# Fitting a nanobody to a DUF4176 protein

A surface that mixes greasy side chains, charges and exposed backbone poses a chemical problem: a binder must cover the nonpolar parts while replacing the hydrogen bonds that polar groups make with water. The target here, a DUF4176 domain-containing protein from Clostridia, presents such a mixture across its loops and strands.

Target sequence: MFTGVLPIGSVVLLKNSTKKLMIIGFAQVSANDPDKVYDYVGCVFPEGFIGPDQTFLFDSHQVEKIFAVGYQDEEQMSFKTRVDEALAEIRRKESETQNEKE

Starting nanobody: EVQLQASGGGLVQAGGSLRLSCAASRSFLSDFGMGWYRQAPGKQRELVASITVKGSTNYPDSVKGRFAISRDNAENTVYLQMNSLKPEDTAVYYCNTISGRSRAFWGQGTQVTVSS

Predicted complex (target, then binder):
């Protein structure tokens, strides 16, 4: 499997959906699930951001198809490295919490 | 602000039935597989019913045969029919997408209380 986050502007389809999303951000929590940090936030495609009720939080494993990869350059790749490192640490801590649930 | 708001909860005796509804102000519900989740105090939220975009349903053993999820795309509404309710079903019930999480937030949910 590949690793690391897709750049903002990437267009994807999630499993169990028929509406494309465009990635607009990273590493966010839902107010109703504050212990879970998601890899991405996306808006509906092609409409773009039309309101918070049409944005979605999701993880890389939920992506079924990638239609386009967003713009990449040195600045974006440097940011991606920081995001990938932060998410890796978050996932390690989540794994420890799961193992300590008794 | 628009939310995925579950409604239809209440107090019911064991063995009784309730039907929950989940609606949003926009017609995105047909584009996504949907699920019902519940959370009792001090417990993690758990999925209790799901329906895919193609209409396939799935349930954990704890509710299988007692709960039924359905969707009305014309009304942009997802339902949960709960039968043969048990005190263990007492929880706040929520709806959301089953792949990804809509930022329309879960809302406050709808309380289901099953008395013995």
């Amino acid at each position: 499997m590949f690793t690391g986050v897709l750049p903002i502007g990437s267009v994807v389809l999630l499993k169990n959906s028929t509406k494309k999303l465009m990635i607009i951000g990273f590493a966010q929590v839902s107010a109703n699930d504050p212990d879970k940090v998601y890899d991405y936030v996306g808006c509906v495609f092609p409409e773009g951001f039309i309101g918070p009720d049409q944005t979605f939080l999701f993880d890389s494993h939920q992506v079924e198809k990638i239609f386009a990869v967003g713009y990449q350059d040195e600045e974006q790749m440097s940011f991606k490295t920081r995001v990938d490192e932060a998410l890796a640490e978050i996932r390690r801590k989540e794994s420890e919490t799961q193992n300590e649930k008794e | 602000e628009v939310q995925l708001q579950a409604s239809g909860g209440g107090l019911v005796q064991a063995g009784g039935s309730l039907r929950l509804s989940c609606a949003a102000s926009r017609s995105f519900l047909s584009d996504f597989g949907m699920g019902w989740y519940r959370q009792a105090p001090g417990k993690q939220r758990e999925l209790v019913a799901s329906i895919t975009v193609k209409g396939s349903t799935n349930y954990p053993d704890s509710v299988k045969g007692r709960f039924a999820i359905s969707r009305d795309n014309a009304e942009n509404t997802v339902y949960l029919q709960m039968n043969s309710l048990k005190p263990e079903d007492t929880a706040v019930y929520y709806c959301n997408t089953i792949s990804g999480r809509s930022r329309a937030f879960w809302g406050q949910g709808t309380q289901v209380t099953v008395s013995s």

Structures are computed rather than measured, as is every verdict on whether a mutation strengthens, weakens or maintains binding. Numbering runs sequentially along each chain and follows no antibody scheme. All mutations are in the binder, and each mutant is built on and compared with the baseline, the best design so far.

## CDR1 and CDR3 against the target's loops and strands

What happens when D31→S, I98→T and R103→Q are made together?

Prediction: The modelled interface improves greatly, and this mutant becomes the baseline. In CDR1, S31 keeps the backbone pairing with target T18 and the contact with target K19, though aspartate's other hydrogen bonds to T18 go. In CDR3, I98 rested against target N16, which T98 only grazes. Q103 keeps the backbone pairing with target T55 and trades arginine's hydrogen bond to target Q28 for one to T55, while lying against target T55 and L57. Elsewhere, binder F28 gains contact with target K19 and V44. The credit cannot be divided from this mutant alone.

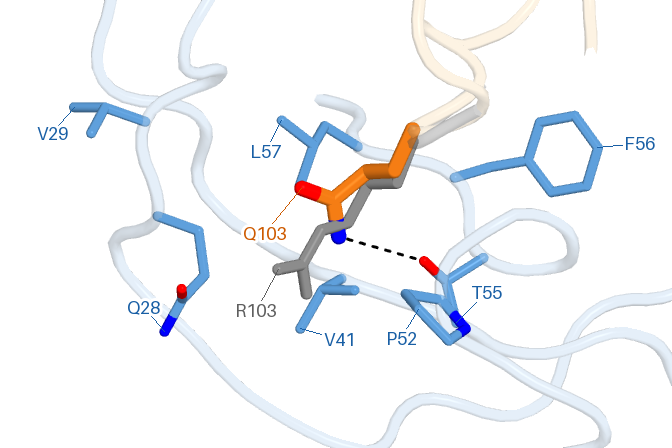
R103→Q near target Q28, T55 and L57, with the old side chain gray, the new one orange and target residues blue. Dashes in these pictures mark polar contacts in a single prediction; the description keeps to bonds found in a majority of the models.

What does G100→D do in CDR3?

Prediction: The modelled interface deteriorates sharply, and no reliable pose emerges. G100 lightly brushes target L14, F56, L57, F58 and Q62. This largely nonpolar setting probably offers a carboxylate little room and little compensation for the water it loses.

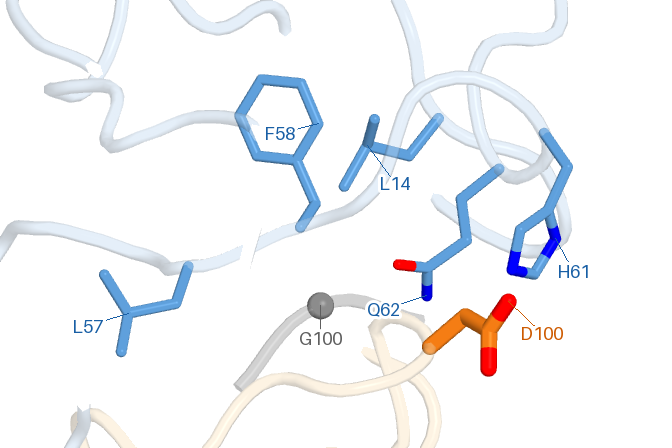
G100→D laid onto the baseline pose, near target L14, L57, F58 and Q62.

How does the combination of F28→E, F32→A and T97→S fare?

Prediction: A large deterioration follows, leaving the modelled placement uncertain. In the baseline, F28 lies against target K19, V44, E47, I50 and Q54, and F32 against target S17, K19 and F56, while T97 hardly reaches target F56. Removing two broad aromatic surfaces is a plausible cause, but no mutation is isolated.

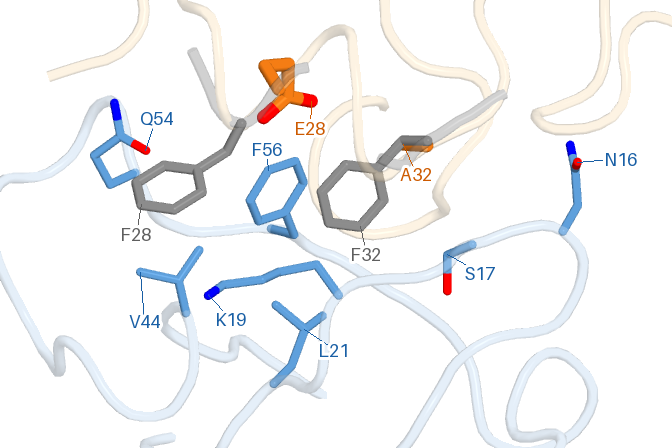
F28→E and F32→A laid onto the baseline pose, near target K19, V44 and F56.

What follows from S102→K in CDR3?

Prediction: The modelled interface deteriorates. Lysine keeps serine's contact with target F56 and adds hydrogen bonds to target Q54 and the backbone of target D53. Binder R26 also gains a bond to the backbone of target I50. These additions do not explain the result: extra hydrogen bonds need not make a better design.

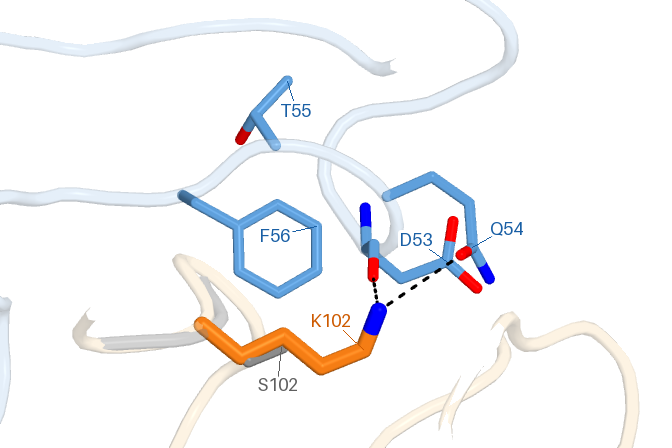
S102→K beside target D53, Q54 and F56.

## Around the target's N16 loop

What is the effect of V53→W in CDR2?

Prediction: The modelled interface deteriorates greatly. Like valine, tryptophan touches target N16 and T18 and bonds to N16 through its backbone, and it also reaches target S17. Binder V2 replaces binder Q3 against target D53. The contacts show no clear cause, though a bulky indole may be hard to accommodate against this polar loop.

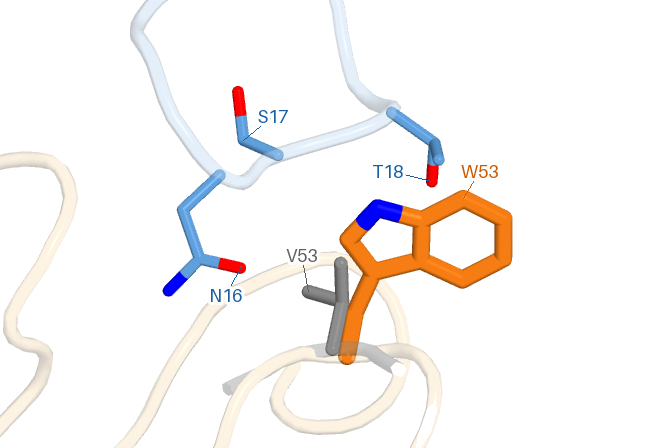
V53→W beside target N16, S17 and T18.

What if R26→P, G33→D and S102→R are combined?

Prediction: There is a severe deterioration, and the complex cannot be modelled with confidence. In the baseline, R26 forms a salt bridge with target D53, G33 pairs backbone to backbone with target N16, and S102 touches target F56. Proline cannot make that salt bridge, and the other mutations add bulk and charge at small residues. Any of them could contribute.

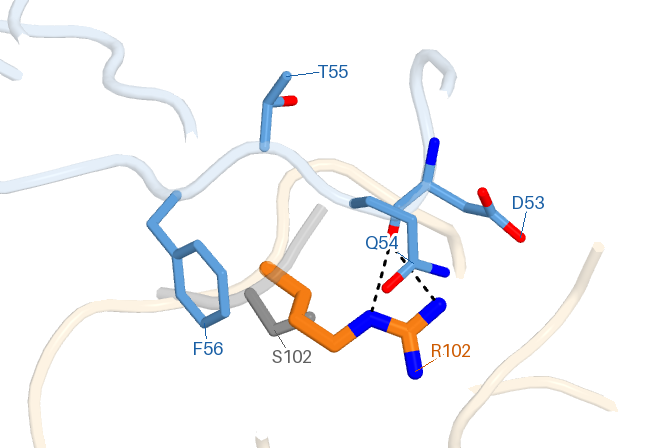
S102→R near target D53, Q54 and F56.

How does the interface respond to S99→G in CDR3?

Prediction: It deteriorates greatly, with no dependable modelled pose. S99 sits against target N16 and hydrogen-bonds to its backbone. Glycine removes the hydroxyl and lets the chain adopt more conformations, which may leave CDR3 poorly anchored.

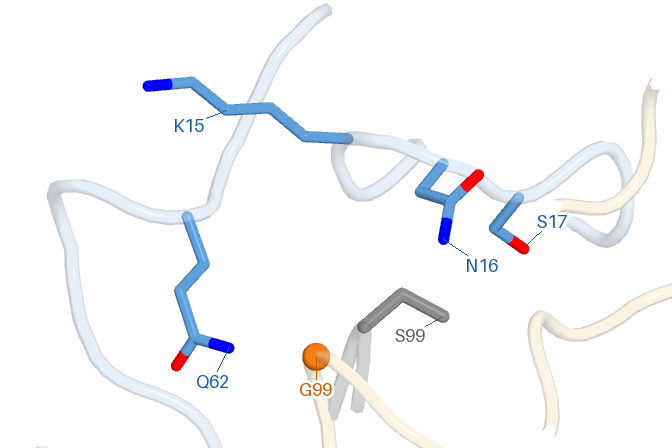
S99→G near target K15, N16 and Q62.

What does G33→D do on its own?

Prediction: The modelled interface deteriorates steeply, and the binder finds no convincing placement. G33 bonds to target N16 through its backbone, which aspartate could in principle also do. Such a close approach may, however, leave no space for a charged side chain. This mutation could account for the earlier triple mutant's result, although that does not clear R26→P or S102→R.

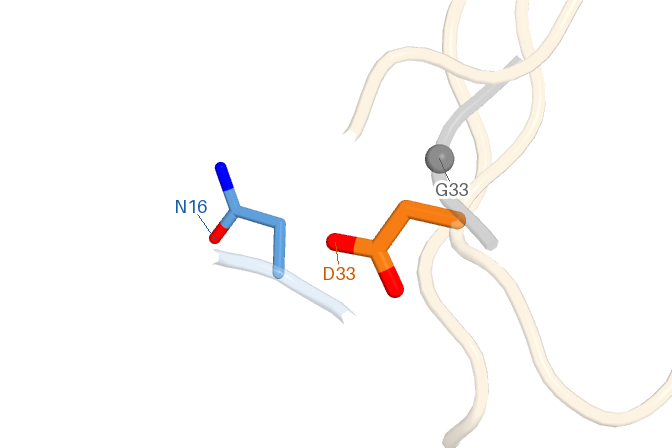
G33→D beside target N16.

## CDR3 between target L14 and T55

What comes of S99→Y?

Prediction: The modelled interface suffers a large deterioration. Tyrosine retains serine's bond to the backbone of target N16, adds one to that of target K15 and touches target L14. Meanwhile, binder F28 loses contact with target K19 and E47, and the backbone pairing with target L57 passes from binder R101 to G100. Fitting the ring in may disturb the wider interface more than its local contacts repay.

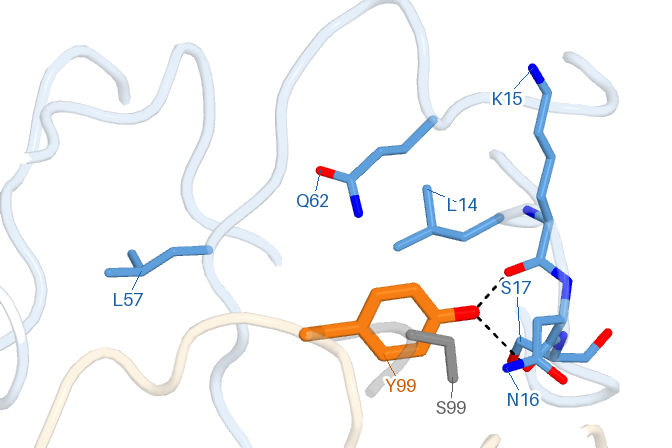
S99→Y, with the old binder laid onto the new pose, near target L14, K15, N16 and L57.

How does Q103→G compare with the baseline?

Prediction: The modelled interface deteriorates. Glycine preserves the backbone pairing with target T55, but loses glutamine's side-chain hydrogen bond to it and the packing against target T55 and L57. The side chain therefore seems to contribute something beyond what the backbone supplies.

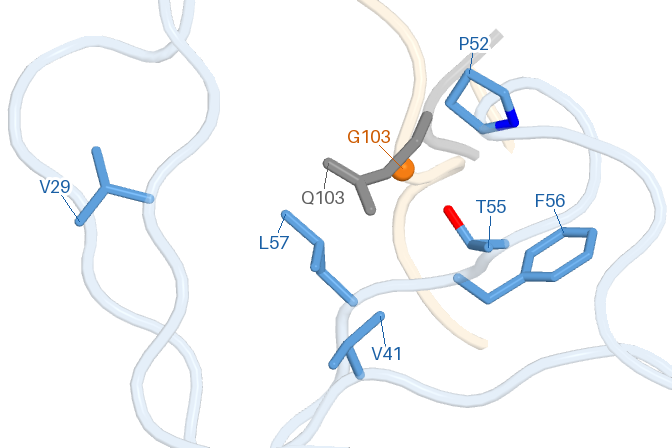
Q103→G near target P52, T55 and L57.

What happens with S99→V?

Prediction: This mutant's modelled interface deteriorates. Valine touches target L14 but gives up serine's hydrogen bond and contact with target N16. Further along CDR3, binder Q103 loses its hydrogen bonds to target T55. Nonpolar contact at position 99 appears to be a poor substitute for a polar link to the target's backbone.

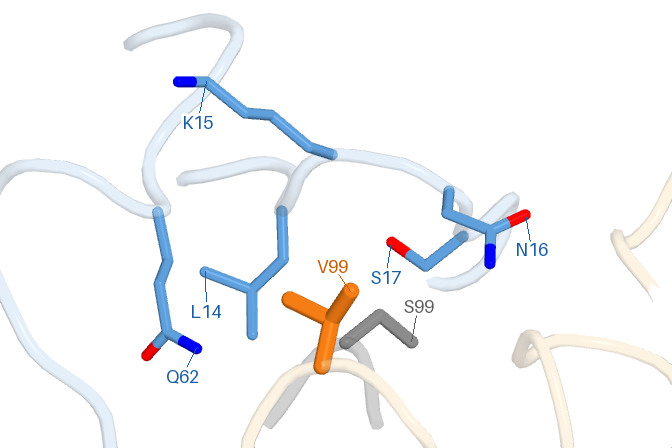
S99→V near target L14, K15 and N16.

## Around target K19 and F56

What does restoring the starting residue with S31→D do?

Prediction: The modelled interface deteriorates. Aspartate keeps the backbone pairing with target T18 and the contact with target K19, and its backbone gains a bond to target S17. However, binder F28 loses contact with target K19 and E47. An acid near a lysine looks attractive, but here it may unsettle neighbouring packing. This reversal suggests that D31→S contributes to the first mutant's gain.

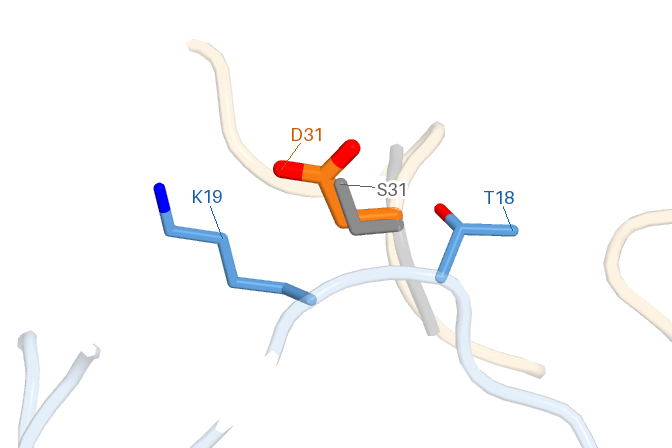
S31→D beside target T18 and K19.

What is the result of S99→Q?

Prediction: The modelled interface improves, and Q99 enters the baseline. Where serine bonded to the backbone of target N16, glutamine bonds to that of target L57 and lies against target F56. The pose shifts: binder G100 pairs with the backbone of target L57, the backbone of binder R101 bonds to target S30, and binder V53 reaches target S17. The losses include the salt bridge from binder R26 to target D53.

Glutamine plausibly suits this position because it has more reach than serine, a polar tip that glycine and valine lack, and more flexibility than tyrosine.

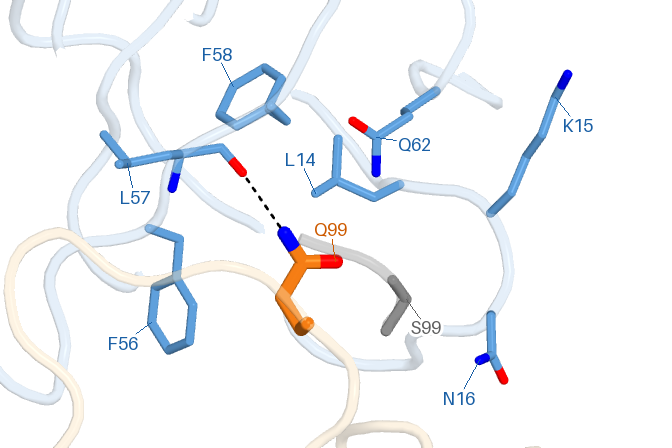
S99→Q near target N16, F56 and L57.

What does adding a hydroxyl through F32→Y do?

Prediction: The modelled interface deteriorates sharply. The ring still meets target K19 and F56 but no longer touches target S17, while the backbone of binder S30 gains a bond to target T18. These modest changes hardly explain so large an effect. The hydroxyl may crowd the site or be shielded from water without finding a partner.

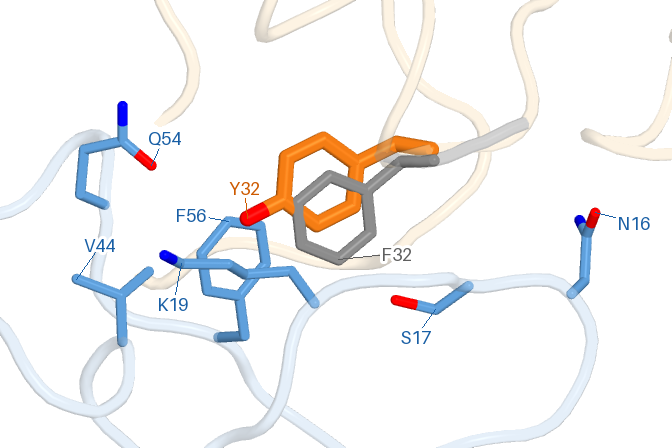
F32→Y near target S17, K19 and F56.

## The CDR2 and CDR3 contacts

How do V53→I, Q99→L and S102→D fare together?

Prediction: The modelled interface deteriorates greatly. I53 keeps valine's contacts with target N16 and S17 but loses target T18. L99 touches target L14 and F56, yet cannot make glutamine's side-chain bond to target L57. S102, in the shifted pose, paired with the backbones of target A31 and T55, whereas D102 makes no lasting contact. Bonds from neighbouring CDR3 backbone to target S30 and N32 also disappear. Loss of this network is a likely cause, but no single mutation can be blamed.

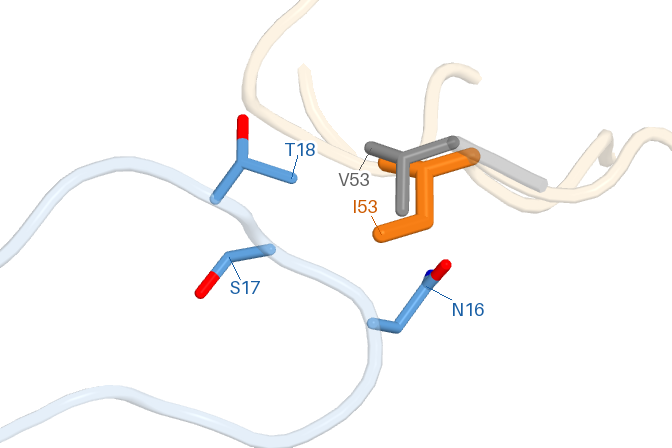
V53→I beside target N16, S17 and T18.

How does S102→A fare?

Prediction: The modelled interface improves, and A102 is carried forward. Alanine keeps serine's backbone pairings with target A31 and T55 and its packing against T55. Its backbone adds a bond to target S30, while binder R101 loses one to the backbone of target D53. Serine's hydroxyl made no hydrogen bond to the target, so a plain methyl group may fit this close approach at a lower cost in displaced water.

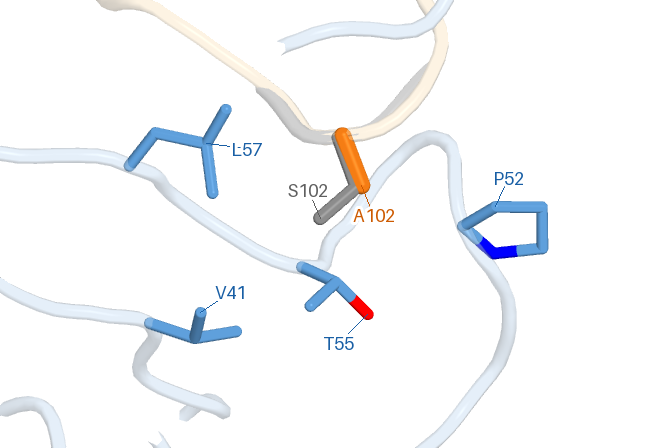
S102→A near target V41, P52, T55 and L57.

## CDR1 beside target T18

With Q99 and A102 in place, what does S31→D do?

Prediction: The modelled interface deteriorates in this setting too. Aspartate retains serine's backbone hydrogen bonds to target T18 and adds contact with target K19, so lost contacts do not explain the outcome. No salt bridge appears, and the carboxylate may pay for approaching the target without gaining a charged partner.

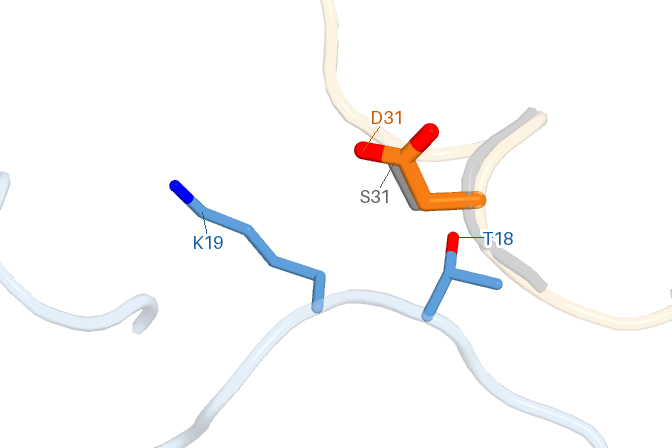
S31→D next to target T18 and K19.

What about a longer acid, with S31→E?

Prediction: The modelled interface deteriorates, and serine stays. Glutamate keeps the backbone pairing with target T18, but its other backbone bond moves from T18 to target S17. It touches target K19, while binder F28 loses contact with target K19, V44 and E47. The longer reach still yields no salt bridge, consistent with a preference for a small, neutral residue here.

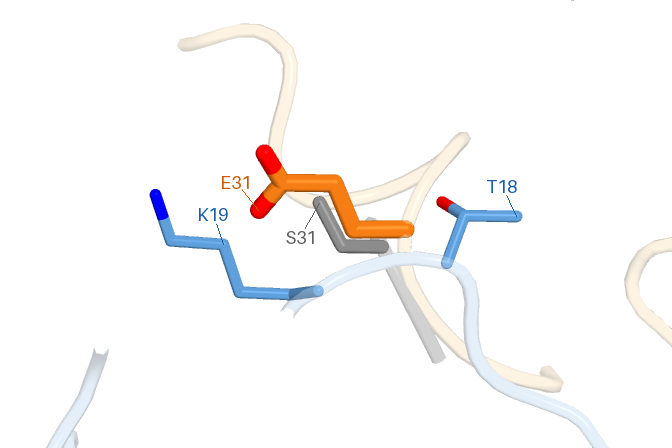
S31→E next to target T18 and K19.

## The whole interface

The best design overall carries D31→S, I98→T, S99→Q, S102→A and R103→Q. Its interface is confidently modelled and greatly improved over that of the starting nanobody.

Final sequence: EVQLQASGGGLVQAGGSLRLSCAASRSFLSSFGMGWYRQAPGKQRELVASITVKGSTNYPDSVKGRFAISRDNAENTVYLQMNSLKPEDTAVYYCNTTQGRAQAFWGQGTQVTVSS

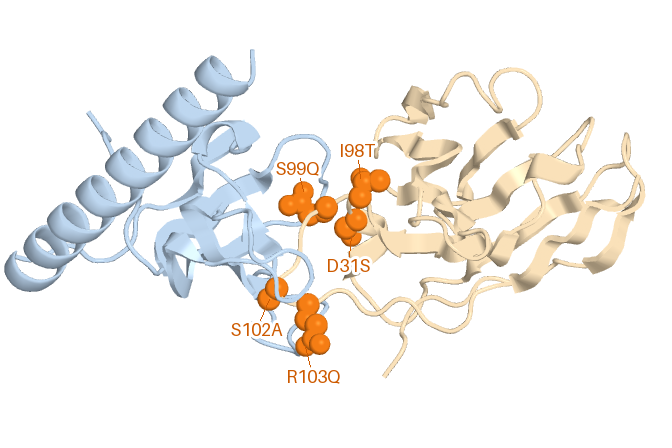
The final complex, with the target pale blue, the binder pale orange and side chains that differ from the start as orange spheres.

The predictions favor a binder that combines aromatic packing with close backbone pairing. In CDR1, F28 covers target K19, V44, E47 and I50, while F32 covers target S17, K19, L21 and F56. Small, neutral S31 and G33 pair with the backbones of target T18 and N16, and compact V53 supports the same loop from CDR2.

In CDR3, they favor a flexible, polar glutamine at 99 and glycine at 100, both bonding to the backbone of target L57. Alanine suits position 102, which pairs with target A31 and T55. Glutamine is preferred to glycine at 103, and in the final pose it lies against target A31 and P52. The separate value of binder T98 is untested.

The predictions disfavor acids at binder positions 31, 33 and 100, tyrosine at 32, tryptophan at 53, lysine at 102, and glycine, valine or tyrosine at 99. On this target, they favor keeping side chains small and uncharged where the backbones meet most closely, even when a larger residue would add contacts.